A tyrosine on a helix near the N-terminus marked one end of the binding site on the target, a ribbon-helix-helix domain-containing protein from Pseudomonadota. The rest of the site was largely helical, with hydrophobic side chains set among polar and charged ones. The binder was a 69-residue minibinder. All structures and binding outcomes described here were predicted by computation, and none was measured.

Target sequence: MDNLYFDNPTSHYLPIQKSIRIQGHVTSISLEKLFWDLLDQIAESQGVKRNQFIASLYIEALNHHGDVKNFTSLLRSACVQHILSKENG

Starting binder sequence: SEEEEKAAQAALAKAAEGMTPDEMITTLMKIQAKAAKYLVKHGPGKEEANKELDIADKRFDIVLKRLAQ

A model of the two together, with the target as the first chain:
């Protein structure tokens, strides 16, 4: 228990930028800490690494459309979908 | 329509001025949950899903910028 914790309650909603290699291409993704943590949880539930899960979503979207627009919003949607499915299960 | 979306974004921006952090967080989740329903219905990479993801991203950004301040 740490009473010297200085993060305000909104610190989990600050964007964190990470570089992820997908098919030999480095993609920069900016997501809030909450969503990075959720992506970790989703990947763990599927037995894969987080960046592997992210890459699989990117490739799936690319194969269906030939272009990936607003991948950040897609990742957030996947996280929210995960939350909603856990509430039912 | 573009006009309806512009009005919705302006209304959201004004409403966010009066929100607590907890209300902003709830609003962020609701915005993205709507887009998630379209993603499930149409599948990733489809034009319908891409359009709704873009709408959600713009609305999300309006509220997120205030929450991050």
């Amino acid at each position: 228990m740490d009473n010297l914790y200085f993060d305000n309650p909104t610190s989990h909603y600050l964007p964190i930028q990470k570089s992820i290699r997908i098919q030999g291409h480095v993609t920069s993704i900016s997501l809030e800490k909450l969503f990075w943590d959720l992506l970790d949880q989703i990947a763990e539930s599927q037995g894969v690494k987080r960046n592997q899960f992210i890459a699989s979503l990117y490739i799936e979207a690319l194969n269906h459309h030939g272009d990936v627009k607003n991948f950040t919003s897609l990742l957030r949607s996947a996280c929210v979908q995960h939350i909603l499915s856990k509430e039912n299960g | 329509s573009e006009e309806e979306e512009k009005a919705a974004q302006a209304a959201l921006a004004k409403a966010a001025e009066g929100m607590t952090p907890d209300e902003m967080i709830t609003t962020l989740m609701k915005i993205q949950a709507k887009a998630a329903k379209y993603l499930v219905k149409h599948g990733p990479g489809k034009e319908e899903a891409n359009k709704e993801l873009d709408i959600a991203d713009k609305r999300f950004d309006i509220v997120l910028k205030r929450l991050a301040q």

In the starting complex, binder residues Ile25, Leu64 and Leu67 gathered around that tyrosine, Tyr13. The binder's Gln32 formed hydrogen bonds with target Ser73 and Ser77, and its Asp57 made a salt bridge with target Arg76. The contacts came from the binder's second and third helices and the loop between them. Each candidate was made from the best design so far, the incumbent, and compared with it.

## Candidate 1: Met29Ile

Met29, on the binder's second helix, only grazed target Tyr13, Leu34, Phe35 and Val80. Replacing it with isoleucine left predicted binding about the same, and the starting design remained the incumbent. Ile29 kept just a faint contact with target Val80, which suggests that methionine's longer reach had contributed little.

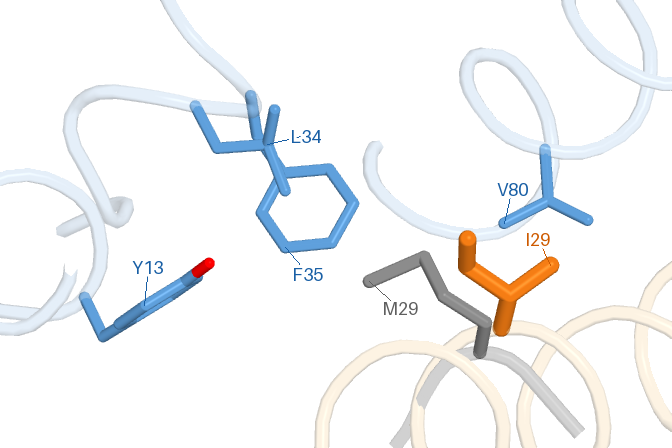
Met29Ile, with the old binder side chain in gray, the new one in orange, and target Tyr13, Leu34, Phe35 and Val80 in blue. Throughout, dashed lines are the polar contacts of just the one model drawn; the text counts only contacts that most of the models share.

## Candidate 2: Pro44Asn

Asparagine replaced Pro44, a binder loop residue that rested against target Glu60 and Ala61. The candidate was predicted to bind more weakly and was set aside. The model could not place it on the target with confidence, so its contacts were unknown. Proline restrains the backbone and offers a nonpolar ring, and a flexible, polar asparagine may have forfeited both advantages.

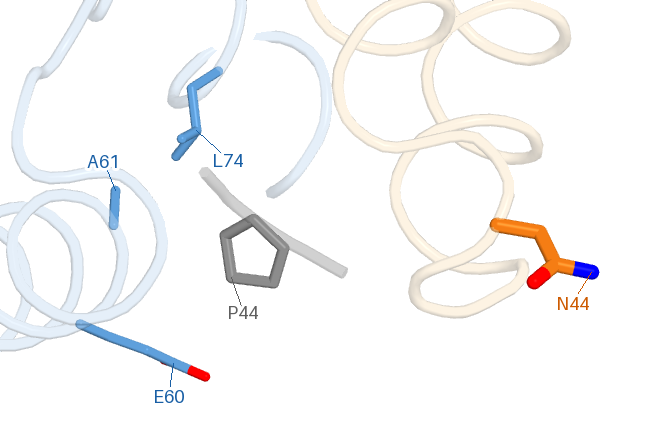
Pro44Asn superimposed on the incumbent's complex, with target Glu60, Ala61 and Leu74.

## Candidate 3: Ala35Gln

On the binder's second helix, Ala35 made marginal contact with target Ser77. With glutamine in its place, the design was much less likely to bind, by the model, and the incumbent stood. No reliable bound arrangement emerged. One plausible reading is that binder and target approach too closely here to admit a long side chain.

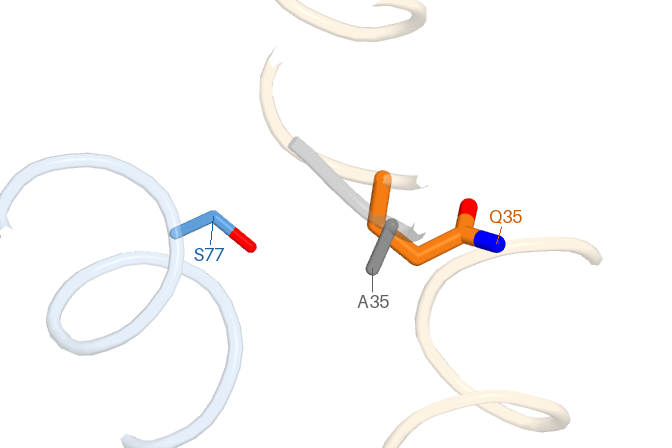
Ala35Gln beside target Ser77.

## Candidate 4: Ala68Leu

Ala68, near the end of the binder's third helix, just reached target Leu14 and was changed to leucine. The predicted effect was large and positive, and this candidate became the incumbent. Leu68 lay against both Tyr13 and Leu14 of the target. The larger aliphatic side chain probably buried hydrophobic surface that alanine's methyl group had left exposed.

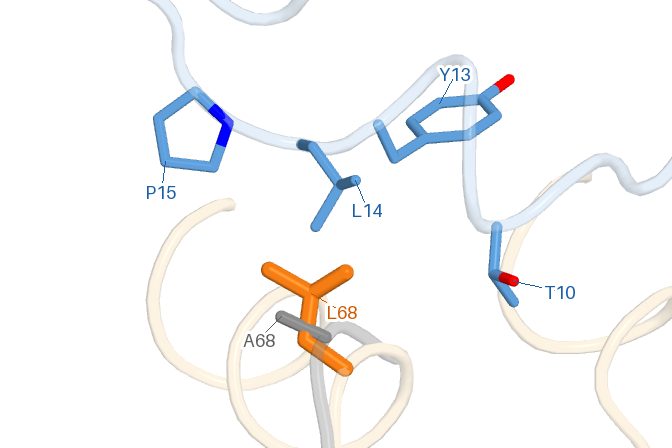
Ala68Leu with target Thr10, Tyr13, Leu14 and Pro15.

## Candidate 5: Leu53Ile

Isoleucine was substituted for Leu53 on the binder's third helix, which contacted target Ser73 and Leu74 and formed a backbone hydrogen bond to the serine. The predicted effect was neutral, so leucine stayed. Ile53 preserved all of these interactions, and binder Leu39 gained contacts with target Leu74, Ser77 and Ala78 to no evident benefit. The two isomers apparently covered this patch about equally well.

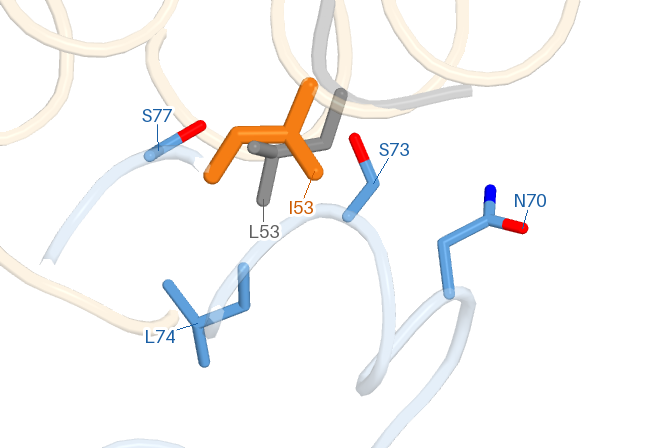
Leu53Ile with target Asn70, Ser73, Leu74 and Ser77.

## Candidate 6: Leu64Tyr

In the incumbent, Leu64 on the third helix leaned on target Glu32. The candidate with tyrosine there was predicted to bind far more weakly and was dropped. Its position on the target was too uncertain for contacts to be assigned. A long, rigid aromatic side chain may not have fitted the space that leucine occupied.

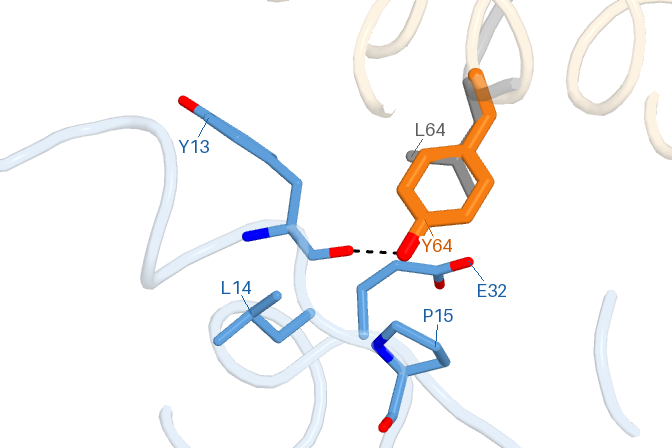
Leu64Tyr with target Tyr13, Leu14, Pro15 and Glu32.

## Candidate 7: Phe60Trp

Phe60, on the binder's third helix, sat against target Phe35 and Arg76 and was enlarged to tryptophan. By the model, binding was about as likely as before, and the substitution was not kept. Trp60 retained both partners and also reached target Glu32, donating a hydrogen bond that phenylalanine's ring cannot make. The cost of stripping water from these polar groups may have offset the gain.

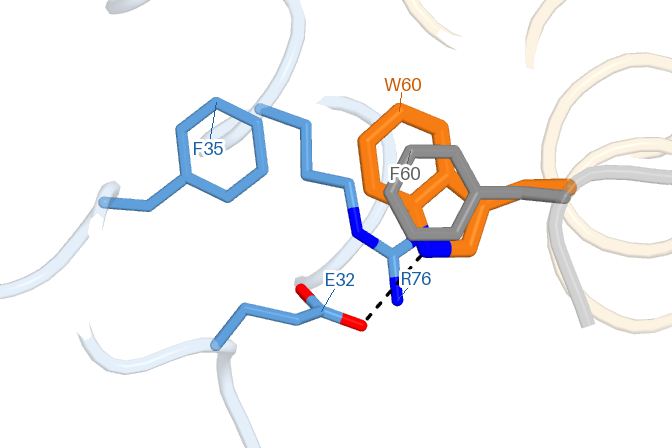
Phe60Trp with target Glu32, Phe35 and Arg76.

## Candidate 8: Ile25Trp

Tryptophan took the place of Ile25, which met target Tyr13 from the binder's second helix. The predicted effect was strongly negative, leaving the incumbent unchanged. Yet Trp25 touched target Tyr5 and Leu34 as well as Tyr13, and binder Gln32 settled against target Ser77. These contacts did not explain the loss, although accommodating so bulky a ring may have strained the fit.

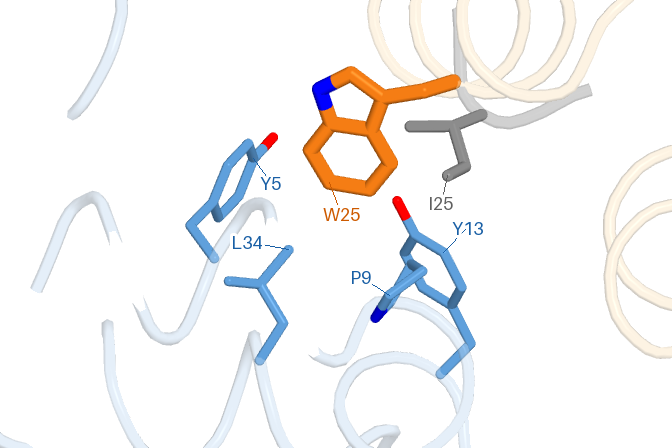
Ile25Trp among target Tyr5, Pro9, Tyr13 and Leu34.

## Candidate 9: Ala35Ile

Binder Ala35, lightly in contact with target Ser77, was next changed to isoleucine. Much weaker binding was predicted, and alanine was retained. The model again found no dependable placement for the binder. Since polar glutamine and nonpolar isoleucine fared alike, size seemed a likelier cause than polarity, perhaps because crowding here would disturb the hydrogen bonds of binder Gln32, one helical turn away.

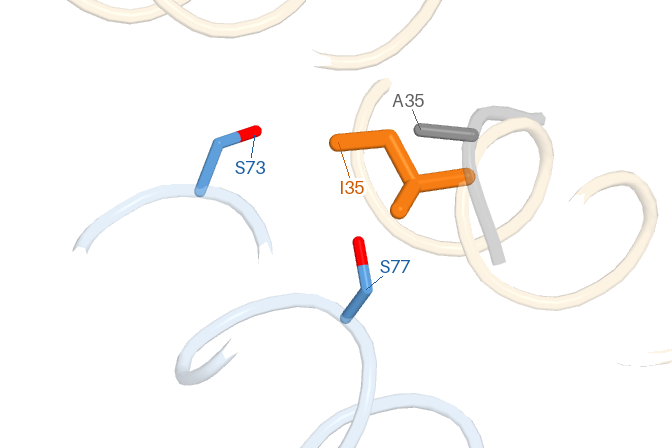
Ala35Ile superimposed on the incumbent's complex, with target Ser73 and Ser77.

## Candidate 10: Leu64His

This candidate carried histidine instead of binder Leu64, the neighbor of target Glu32. It was less likely to bind, by the model, and was not carried forward. His64 stayed against Glu32 and formed hydrogen bonds to it and to the backbone of target Tyr13, while binder Phe60 also came into contact with Glu32. The new bonds apparently did not compensate for exchanging an aliphatic side chain for a flat, polar ring.

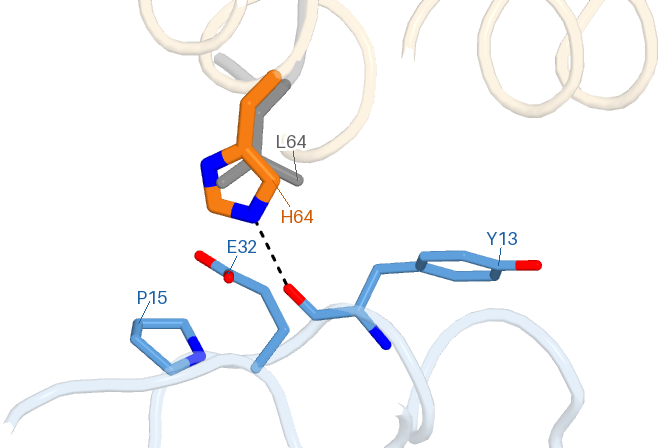
Leu64His with target Tyr13, Pro15 and Glu32.

## Candidate 11: Lys46Ser

Lys46, in the binder's loop, lay against target His65 and was shortened to serine. The resulting design was predicted to bind more tightly and took over as incumbent, carrying Ala68Leu with it. Ser46 made a hydrogen bond from its backbone to His65. Elsewhere, binder Gln32 and Leu39 gained close contacts with target Ser77 and Leu74, respectively. Removing the long, charged side chain may have let the loop and the adjoining helix seat better.

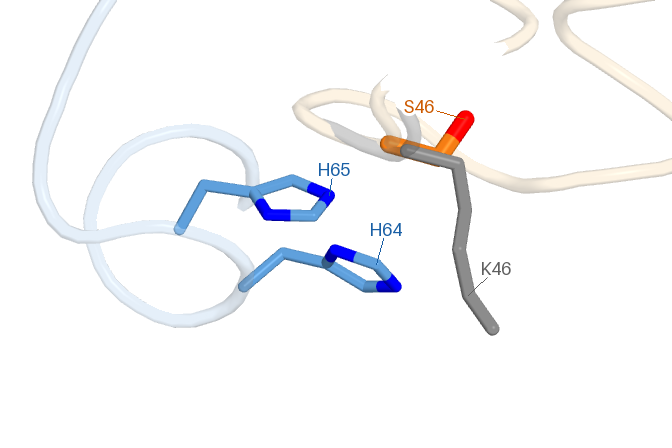
Lys46Ser near target His64 and His65.

## Candidate 12: Phe60Trp

Tryptophan was tried at binder position 60 in the new incumbent, where phenylalanine still contacted target Phe35 and Arg76. Predicted binding was essentially unchanged, and Phe60 remained. Trp60 again kept those contacts and added packing and a hydrogen bond with target Glu32. Binder Met29 and Leu67 also picked up target Tyr13 and Thr10, respectively. In both backgrounds, the smaller aromatic ring appeared sufficient.

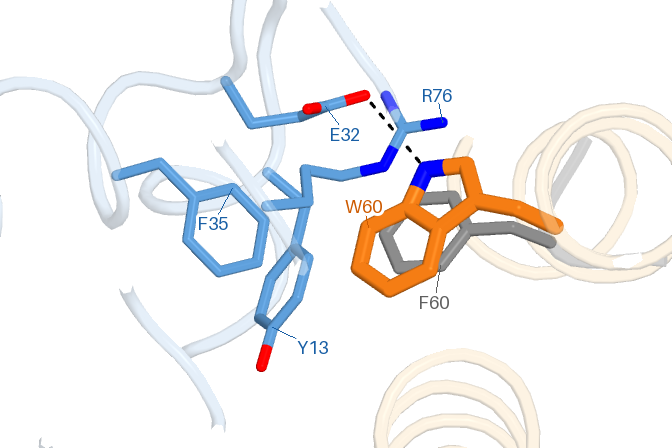
Phe60Trp with target Tyr13, Glu32, Phe35 and Arg76.

## Candidate 13: Leu39Val

Leu39, on the binder's second helix and in contact with target Leu74, was trimmed to valine. The predicted effect was positive, and the substitution joined Lys46Ser/Ala68Leu in a new incumbent. Val39 still met Leu74, while binder Pro44 now reached target Leu57 and Leu74 too. The shorter side chain probably made room for the loop to approach this hydrophobic patch.

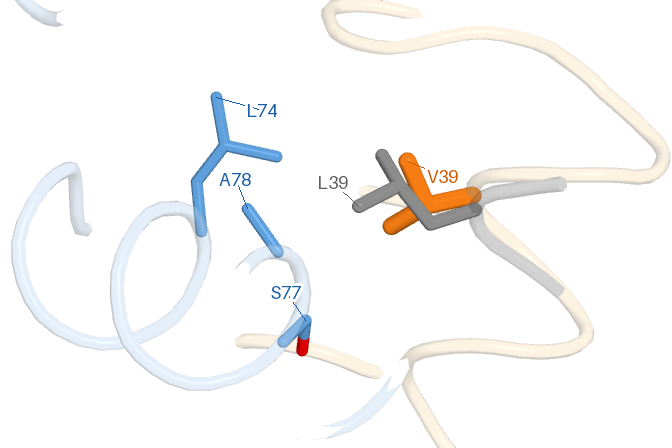
Leu39Val with target Leu74, Ser77 and Ala78.

## Candidate 14: Asn50Asp

Aspartate replaced Asn50, which rested on target Lys69 from early in the binder's third helix. The model rated binding about equally likely, so the incumbent was kept. Despite their opposite charges, Asp50 only brushed Lys69 and formed no salt bridge, while the backbone of binder Gly45 gained a hydrogen bond to target His65. Water may have solvated the two charges too well for pairing to offer much.

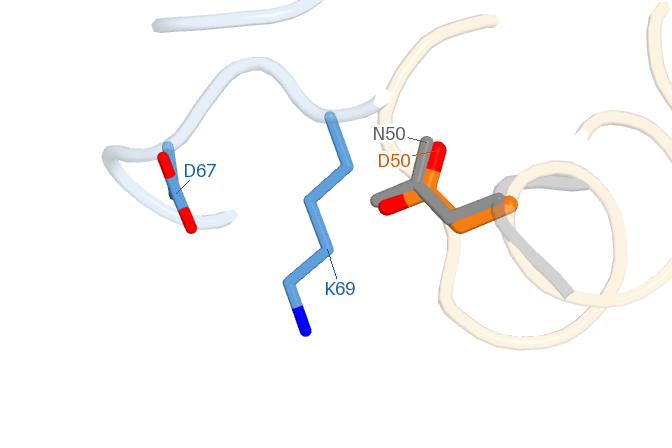
Asn50Asp near target Asp67 and Lys69.

## Candidate 15: Ile25Met

Binder Ile25, still against target Tyr13, was exchanged for methionine. This made no appreciable difference to predicted binding, and isoleucine stayed. Met25 touched target Thr10 in addition to Tyr13, and binder Met29 gained a contact with target Phe35. A slender, flexible chain could presumably adapt to a space that had not suited tryptophan.

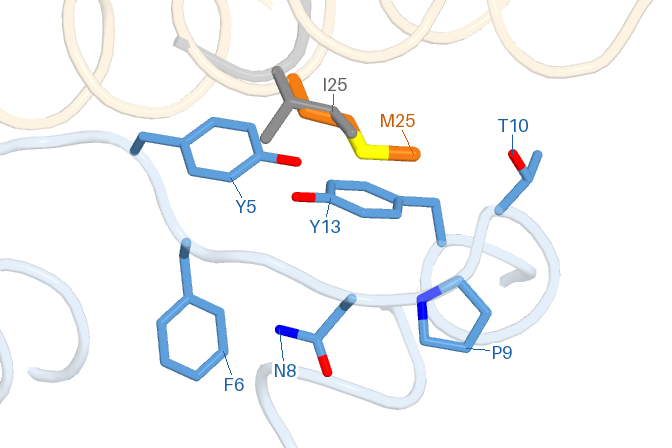
Ile25Met among target Tyr5, Phe6, Asn8, Pro9, Thr10 and Tyr13.

## Candidate 16: Ile25Val

Valine, one carbon smaller, was then substituted for binder Ile25 beside target Tyr13. The candidate was predicted to bind about as tightly as the incumbent and did not displace it. Val25 maintained the tyrosine contact, suggesting that a modest nonpolar side chain was all this position required.

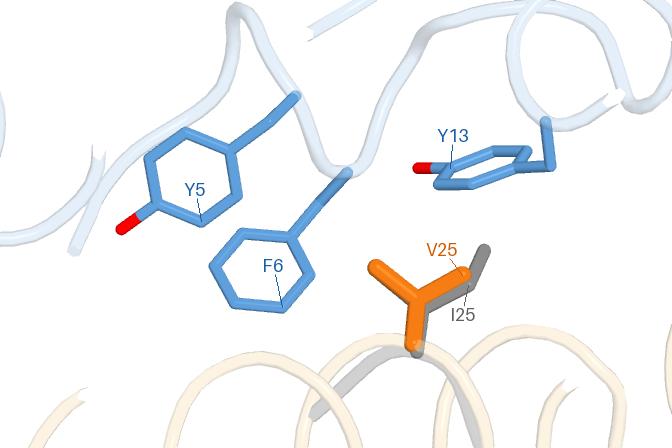
Ile25Val with target Tyr5, Phe6 and Tyr13.

## Candidate 17: Leu64Phe

Phenylalanine was introduced at binder position 64, where leucine abutted target Glu32. Binding became far less likely, by the model, and the candidate was discarded. Phe64 contacted target Tyr13 instead of Glu32, while binder Leu68 lost its contact with target Leu14 and binder Asn50 lost target Lys69. The ring may have displaced the third helix. Tyrosine, histidine and phenylalanine differ in polarity, so their shared disadvantage pointed to shape.

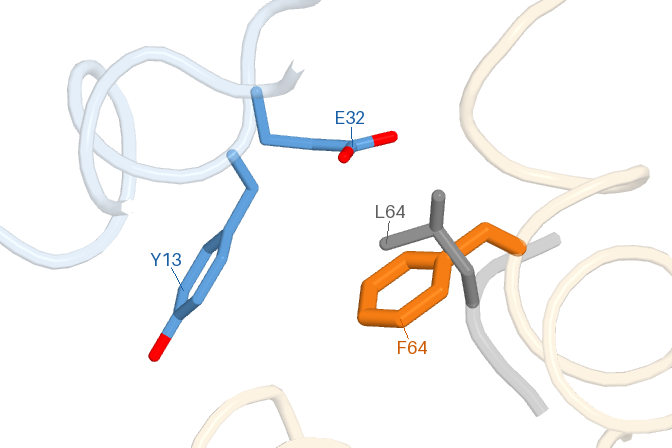
Leu64Phe with target Tyr13 and Glu32.

## Candidate 18: Glu47Leu

Glu47, at the start of the binder's third helix, had no consistent contact with the target and was changed to leucine. The predicted effect was negligible, and the incumbent stood. Leu47 merely skimmed target His65, probably lying too far out on the rim to bury much hydrophobic surface.

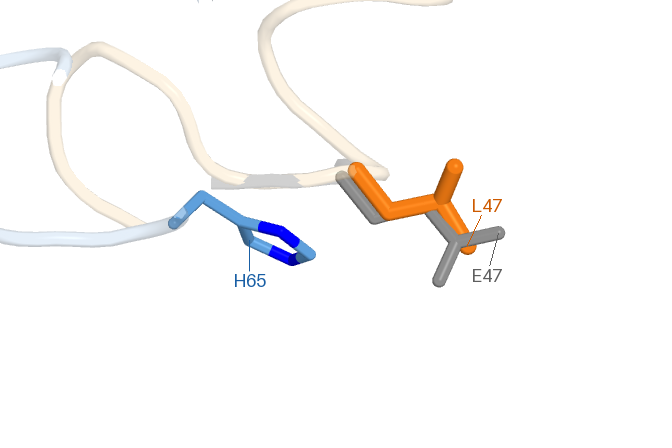
Glu47Leu near target His65.

## The final design and the target's preferences

The best design overall was candidate 13, which carried Leu39Val/Lys46Ser/Ala68Leu. It was predicted to bind far more tightly than the starting design, and its interface was modelled with confidence.

Final binder sequence: SEEEEKAAQAALAKAAEGMTPDEMITTLMKIQAKAAKYVVKHGPGSEEANKELDIADKRFDIVLKRLLQ

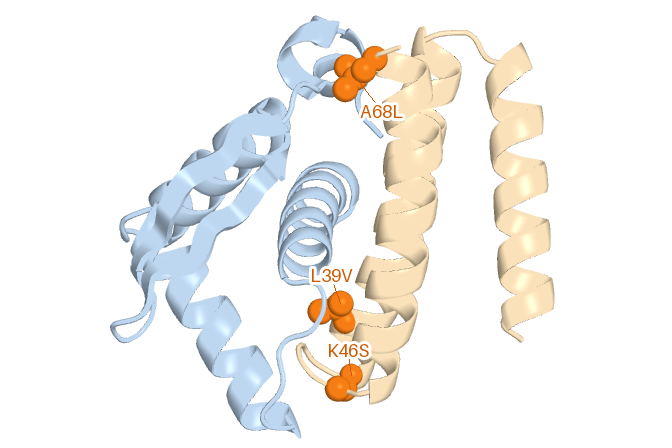
The whole final complex, with the target in pale blue, the binder in pale orange and the Leu39Val/Lys46Ser/Ala68Leu side chains as orange spheres.

The predictions favored aliphatic side chains around target Tyr13 and Leu14, supplied by binder Ile25, Leu28, Leu67 and Leu68. Leucine at position 68 gave the largest single gain, and position 25 accepted isoleucine, valine or methionine. Nearby, binder position 64 did best with leucine against target Glu32, while either phenylalanine or tryptophan at position 60 covered target Phe35 and Arg76.

At the center, binder Gln32 hydrogen-bonded to target Ser73 and Ser77, and binder Asp57 paired with target Asn70 and Arg76. Neither was varied, so their importance was inferred from contacts alone. Leucine or isoleucine at binder position 53 served against target Ser73 and Leu74. Toward the binder's loop, the model preferred compact residues: Val39 on target Leu74, Pro44 against target Leu57, Glu60, Ala61 and Leu74, and Ser46 beside target His65.

The predictions disfavored enlarging binder Ala35, placing tryptophan at position 25 or an aromatic ring at position 64, and exchanging Pro44 for asparagine. Added contacts and hydrogen bonds were an unreliable guide by themselves, since they accompanied positive, neutral and negative predicted effects. On this target, the model appeared chiefly to favor side chains whose size and shape matched the space available.